# Single replacements in a minibinder against an L,D-TPase domain protein

The target was an L,D-TPase catalytic domain-containing protein from Bifidobacteriaceae.

Target sequence: MQVNVDLKKQRVYIYANNNLVYTMIVSSGMNNSTPKGDFRIGHRGYHFYNRTEGMGGDYWVGFIGAKYLFHSVPTRANFGDYIVEEAQKLGVPASHGCVRLSVPDANWFYTNIPDGTAVHIE

Starting binder: NPEEGWSDVQVKSKAIALVEALGRSKSPRLKEIRREALKYLKAGRARQAYRHIVRALQAIIAEPDDSPRAKRLRKKAEEILAIYAPEAR

All structures and binding outcomes here were predicted by computation, and none was measured in an assay.

## Threonine in place of Pro64

Put simply, threonine in place of the binder's Pro64 made predicted binding much tighter. Neither residue made steady contact from this loop, but elsewhere binder Ser7 gained packing against target Val21, Val9 against target Trp108, and Lys14 a hydrogen bond to target Ser102. Releasing proline's backbone constraint may have let the binder settle differently. This variant became the template, the design on which further replacements were made.

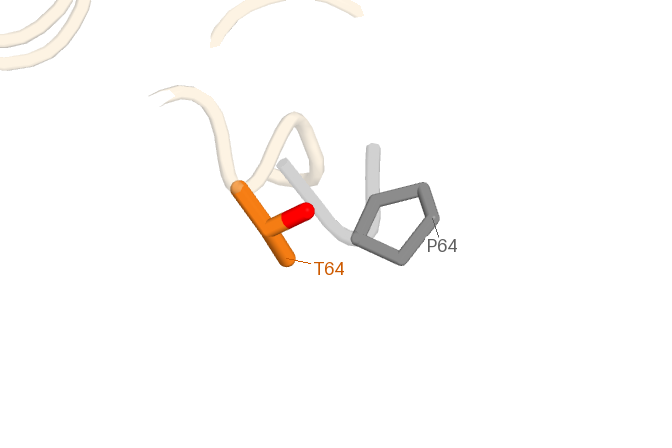
Threonine (orange) in place of Pro64 (gray), with no target residue (blue in other close-ups) near enough to draw. These views use one predicted model apiece and draw its polar contacts as dashes; the text goes by what most predictions agree on, which may be fewer bonds.

## Tryptophan in place of Tyr84

Judged against the template, the variant with tryptophan in place of Tyr84 had a looser predicted hold. Both rings, on helix 4, lay against target Val103 and Pro104, but binder Lys14 lost its contact with that proline. The larger indole may have nudged helix 1 aside.

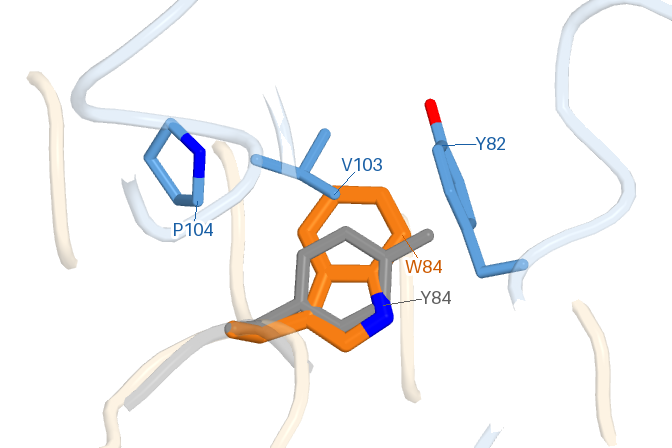
Tryptophan in place of Tyr84, beside target Tyr82, Val103 and Pro104.

## Leucine in place of Arg89

Consider leucine in place of Arg89: it hurt predicted binding badly. Arginine, the binder's last residue, had hydrogen-bonded to the backbone of target Gln88 and Leu90. Leucine's side chain could donate no such bonds and found no lasting contact.

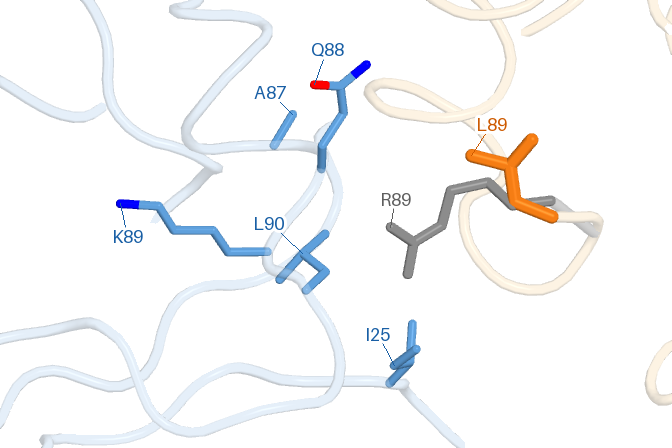
Leucine in place of Arg89, with target Gln88, Lys89 and Leu90.

## Arginine in place of Ile83

The binder bearing arginine in place of Ile83 was predicted to stick far worse than the template. From helix 4, isoleucine had nestled against target Tyr82 and Val103, with a main-chain hydrogen bond to the latter. A long, charged side chain probably suited this hydrophobic patch poorly, though the variant could not be placed reliably enough to read its contacts.

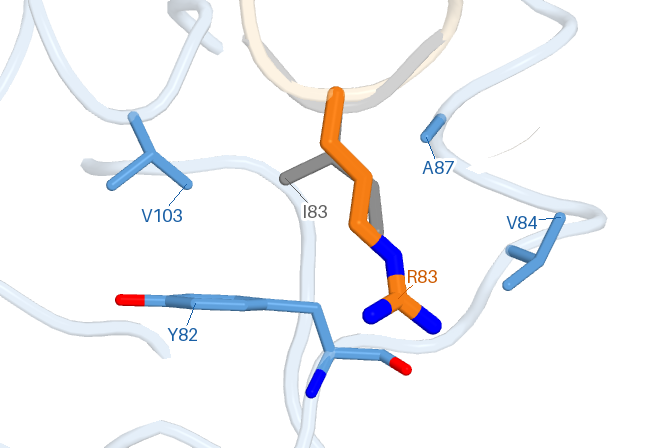
Arginine in place of Ile83, overlaid on the template's pose, with target Tyr82, Val84, Ala87 and Val103.

## Serine in place of Arg89

With serine in place of Arg89, predicted recognition of the target was poorer than in the template. Serine was presumably too short to reach the target backbone, and binder Ser7 and Ala82 also lost packing. Binder Glu87 came to rest on target Ile25, but close to the like charge of target Asp105.

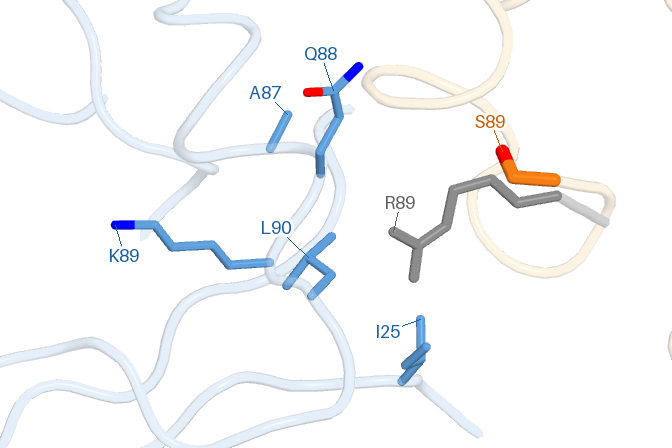
Serine in place of Arg89, with target Ile25, Gln88 and Leu90.

## Asparagine in place of Ser13

In short, asparagine in place of Ser13 tightened predicted binding. Serine, on helix 1, had only grazed target Tyr22, Pro104 and Trp108. Asparagine hydrogen-bonded to the tyrosine and to the proline's backbone, and leaned on the tryptophan. Its longer amide apparently bridged a gap that the hydroxyl could not. This variant became the template.

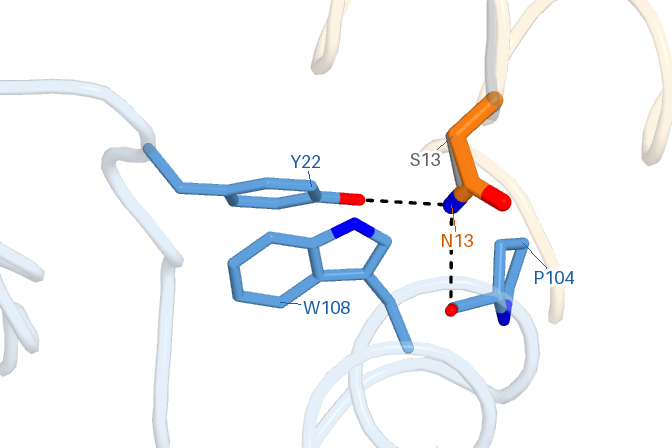
Asparagine in place of Ser13, among target Tyr22, Pro104 and Trp108.

## Leucine in place of Gln10

Compared with the new template, the modelled hold was looser with leucine in place of Gln10. Glutamine, on helix 1, had rested on target Tyr22 and hydrogen-bonded to the backbone of target Thr23. Leucine kept the tyrosine and reached target Trp108 but gave up the bond, while binder Ser7 and Val9 lost their contacts. The added hydrophobic contact seemed a poor exchange.

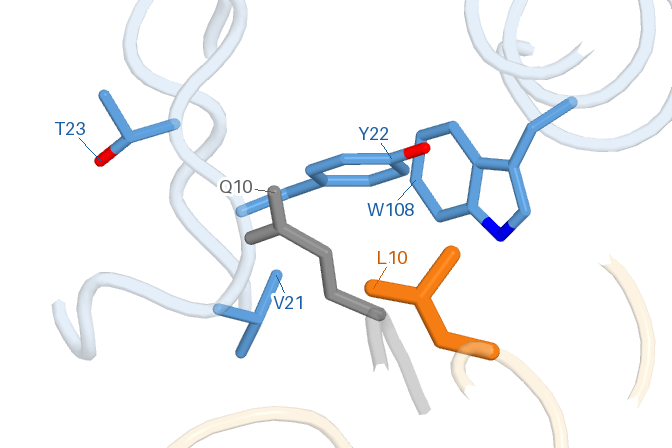
Leucine in place of Gln10, near target Tyr22, Thr23 and Trp108.

## Leucine in place of Ser7

Next came leucine in place of Ser7, which weakened predicted binding. This loop serine had fitted against target Val21 and hydrogen-bonded to its backbone. Leucine merely brushed the valine, and binder Val9 parted from target Trp108, suggesting that the close approach needed a small side chain.

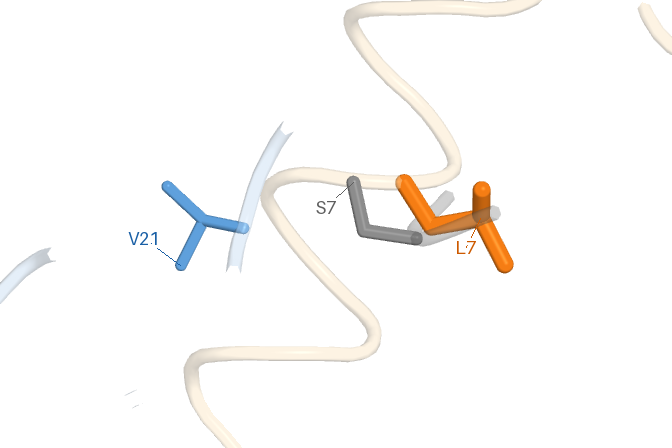
Leucine in place of Ser7, beside target Val21.

## Histidine in place of Arg89

The binder carrying histidine in place of Arg89 was expected to stick about as well as the template, which was retained. Histidine only skimmed target Gln88, and binder Ala82 lost its packing on target Ala87 and Gln88. The contacts did not explain why these losses were tolerated.

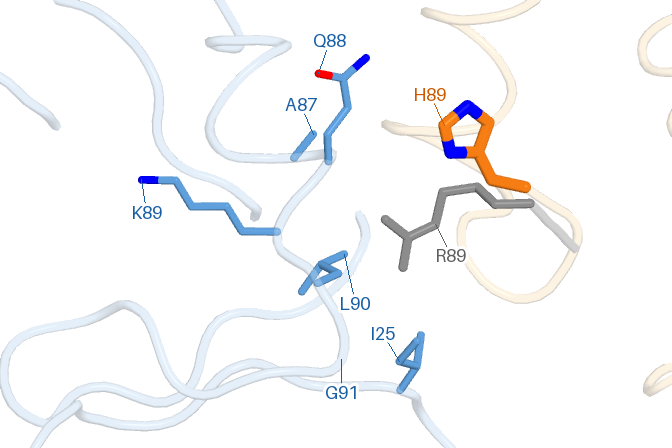
Histidine in place of Arg89, with target Ala87, Gln88 and Leu90.

## Threonine in place of Ile83

In the variant with threonine in place of Ile83, computed recognition was far poorer. The main-chain bond to target Val103 survived, but the packing against it and target Tyr82 did not. Binder Asn13 and Lys14 also lost their respective hydrogen bonds to target Pro104 and Ser102. Threonine branches like isoleucine but is smaller and polar, so together with the arginine result it pointed to a need for hydrophobic bulk.

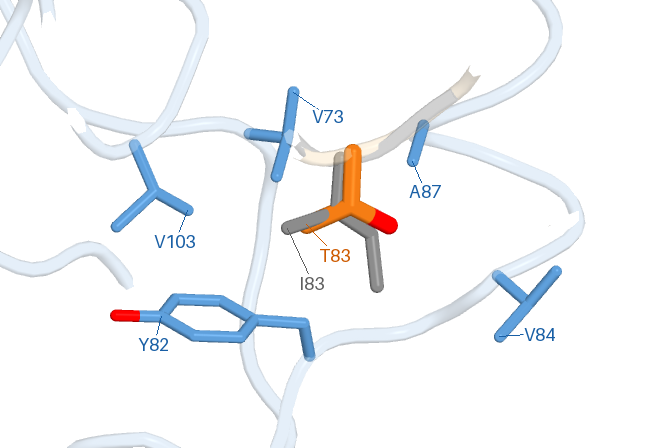
Threonine in place of Ile83, with target Val73, Tyr82 and Val103.

## Tryptophan in place of Arg89

Simply put, tryptophan in place of Arg89 left predicted binding about as before, and the template kept arginine. The indole lay against target Gln88 without arginine's hydrogen bonds. Arginine, histidine and tryptophan all reached that glutamine to some degree, unlike leucine and serine, so touching it may have mattered more than the kind of contact.

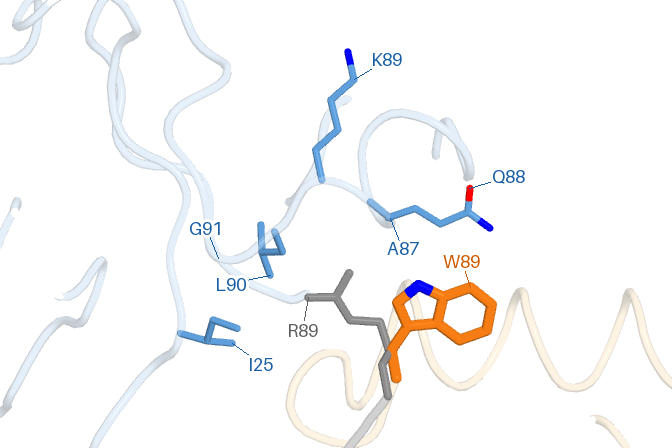
Tryptophan in place of Arg89, with target Gln88, Lys89 and Leu90.

## Valine in place of Gln10

Set against the template, valine in place of Gln10 gave a looser predicted hold. Like leucine, it met target Tyr22 and Trp108, lacked the bond to target Thr23, and cost binder Ser7 and Val9 their contacts. Binder Trp6 and Lys14 gained packing on the tyrosine, apparently too little to make up for glutamine's amide.

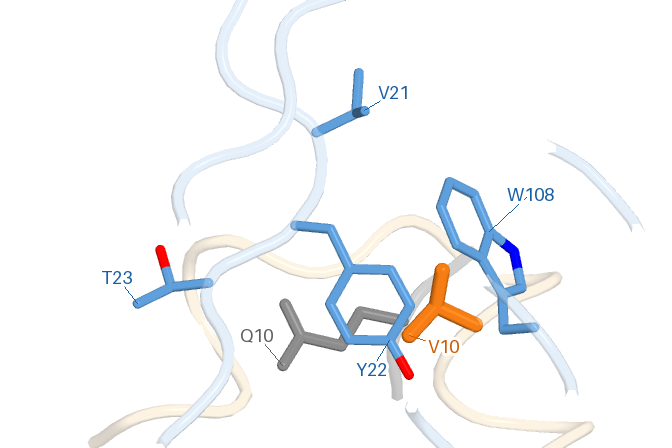
Valine in place of Gln10, near target Tyr22, Thr23 and Trp108.

## Phenylalanine in place of Lys14

Take phenylalanine in place of Lys14: it greatly weakened modelled binding. From helix 1, lysine had formed a salt bridge with target Asp105 and a hydrogen bond with target Ser102. The ring instead pressed on target Pro104 and Asp105, probably covering the carboxylate without balancing its charge. Binder Ser7, Val9 and Ala82 lost packing too.

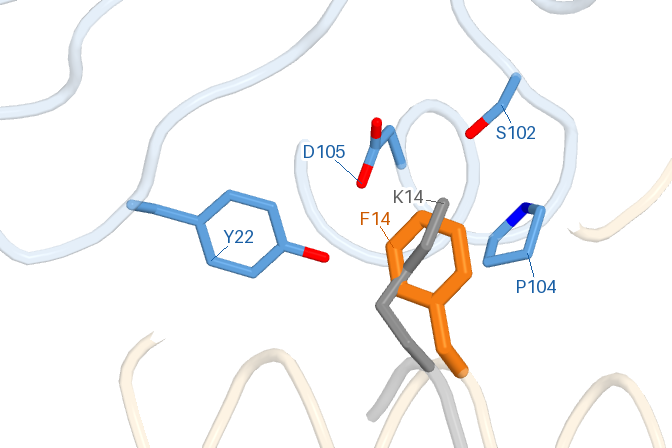
Phenylalanine in place of Lys14, with target Ser102, Pro104 and Asp105.

## Leucine in place of Pro86

The binder bearing leucine in place of Pro86 was predicted to stick worse than the template. Proline, in the loop after helix 4, had sat among target Ile25, Leu90 and Ser102, whereas leucine met target Gln88 and Leu90. Binder Ala82 lost its packing and Arg89 its bond to that glutamine, suggesting that the compact, rigid ring had helped position the binder's tail.

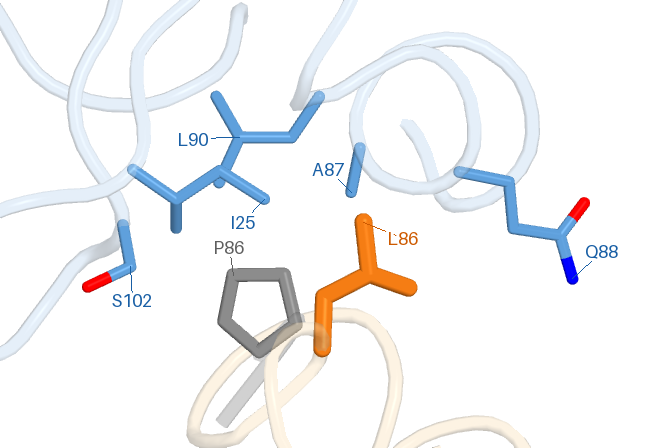
Leucine in place of Pro86, with target Ile25, Gln88, Leu90 and Ser102.

## Glycine in place of Ala17

With glycine in place of Ala17, predicted recognition improved over the template. Alanine, on helix 1, had rested on target Pro104, which glycine scarcely reached. However, binder Arg24 gained a hydrogen bond to the backbone of target Gly80, and binder Ile83 added packing on target Ala87. Glycine usually destabilizes a helix, but losing the methyl may have allowed a closer fit. This variant became the template.

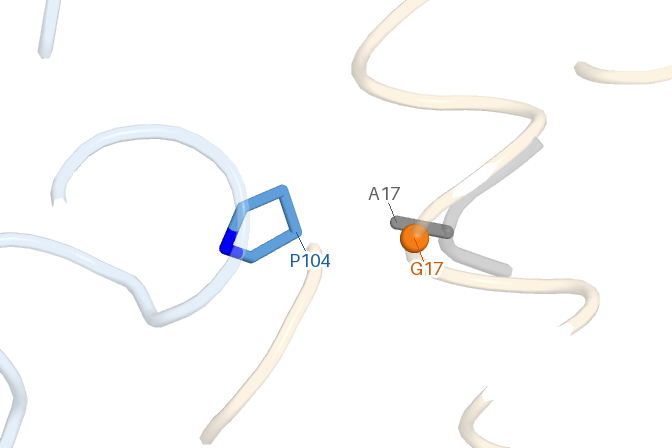
Glycine in place of Ala17, beside target Pro104.

## Glutamine in place of Arg24

In brief, glutamine in place of Arg24 left computed binding much the same, and the template stood. This helix 1 position lost its bond to target Gly80 and made no other steady contact, so that bond probably contributed little.

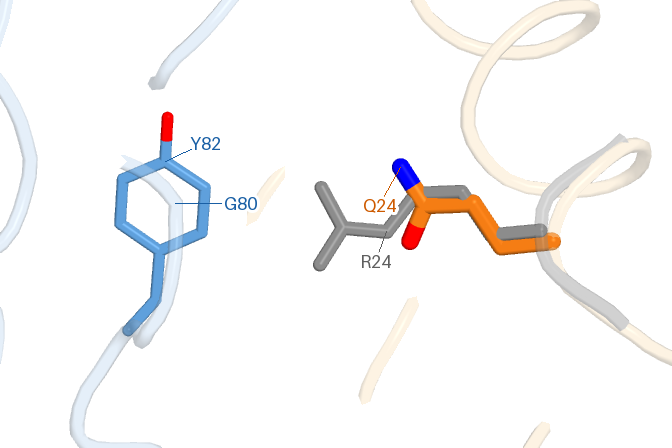
Glutamine in place of Arg24, with target Gly80 and Tyr82.

## Glutamate in place of Ser7

Relative to the template, the predicted hold was far looser with glutamate in place of Ser7. Glutamate kept neither serine's hydrogen bond nor its packing at target Val21. Binder Trp6 settled against target Met1, Ala16 and Val21, while binder Lys14 lost its bond to target Ser102. As with leucine, a larger side chain seemed to spoil the close fit.

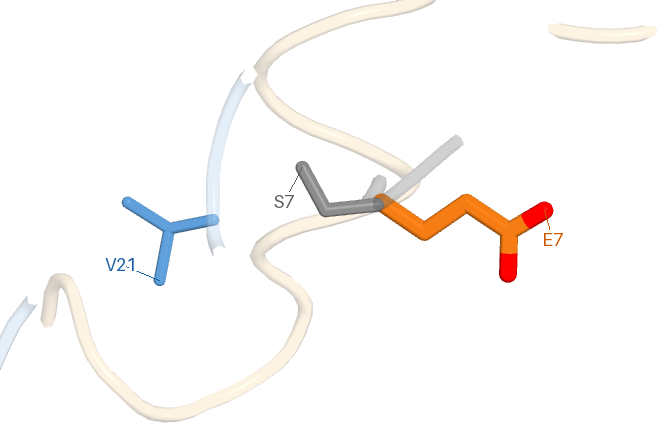
Glutamate in place of Ser7, beside target Val21.

## Thr64, Asn13 and Gly17 together

The best design carried threonine in place of Pro64, asparagine in place of Ser13 and glycine in place of Ala17. It was predicted to bind far better than the start, with a confidently modelled interface.

Final binder: NPEEGWSDVQVKNKAIGLVEALGRSKSPRLKEIRREALKYLKAGRARQAYRHIVRALQAIIAETDDSPRAKRLRKKAEEILAIYAPEAR

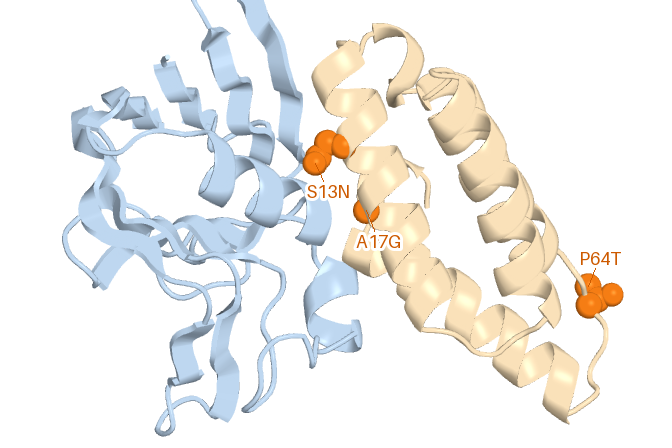
The final complex, with the target pale blue, the binder pale orange and the side chains that differ from the start as orange spheres.

Around binder helix 1, the predictions favored polar side chains of the right reach: a small Ser7 at target Val21, Gln10 at the backbone of target Thr23, Asn13 among target Tyr22, Pro104 and Trp108, and a positive Lys14 opposite target Asp105. They also preferred glycine to alanine at binder position 17 and, away from the interface, threonine to proline at 64.

On helix 4 and the tail, they favored hydrophobic Ile83 against target Tyr82 and Val103, Tyr84 on target Val103 and Pro104, and compact Pro86 by target Ile25 and Leu90. Binder position 89 accepted arginine, histidine or tryptophan, and 24 arginine or glutamine.

By these predictions, the things to avoid in the binder were larger residues at 7, 84 and 86, hydrophobic ones at 10 and 14, polar or charged ones at 83, and leucine or serine at 89.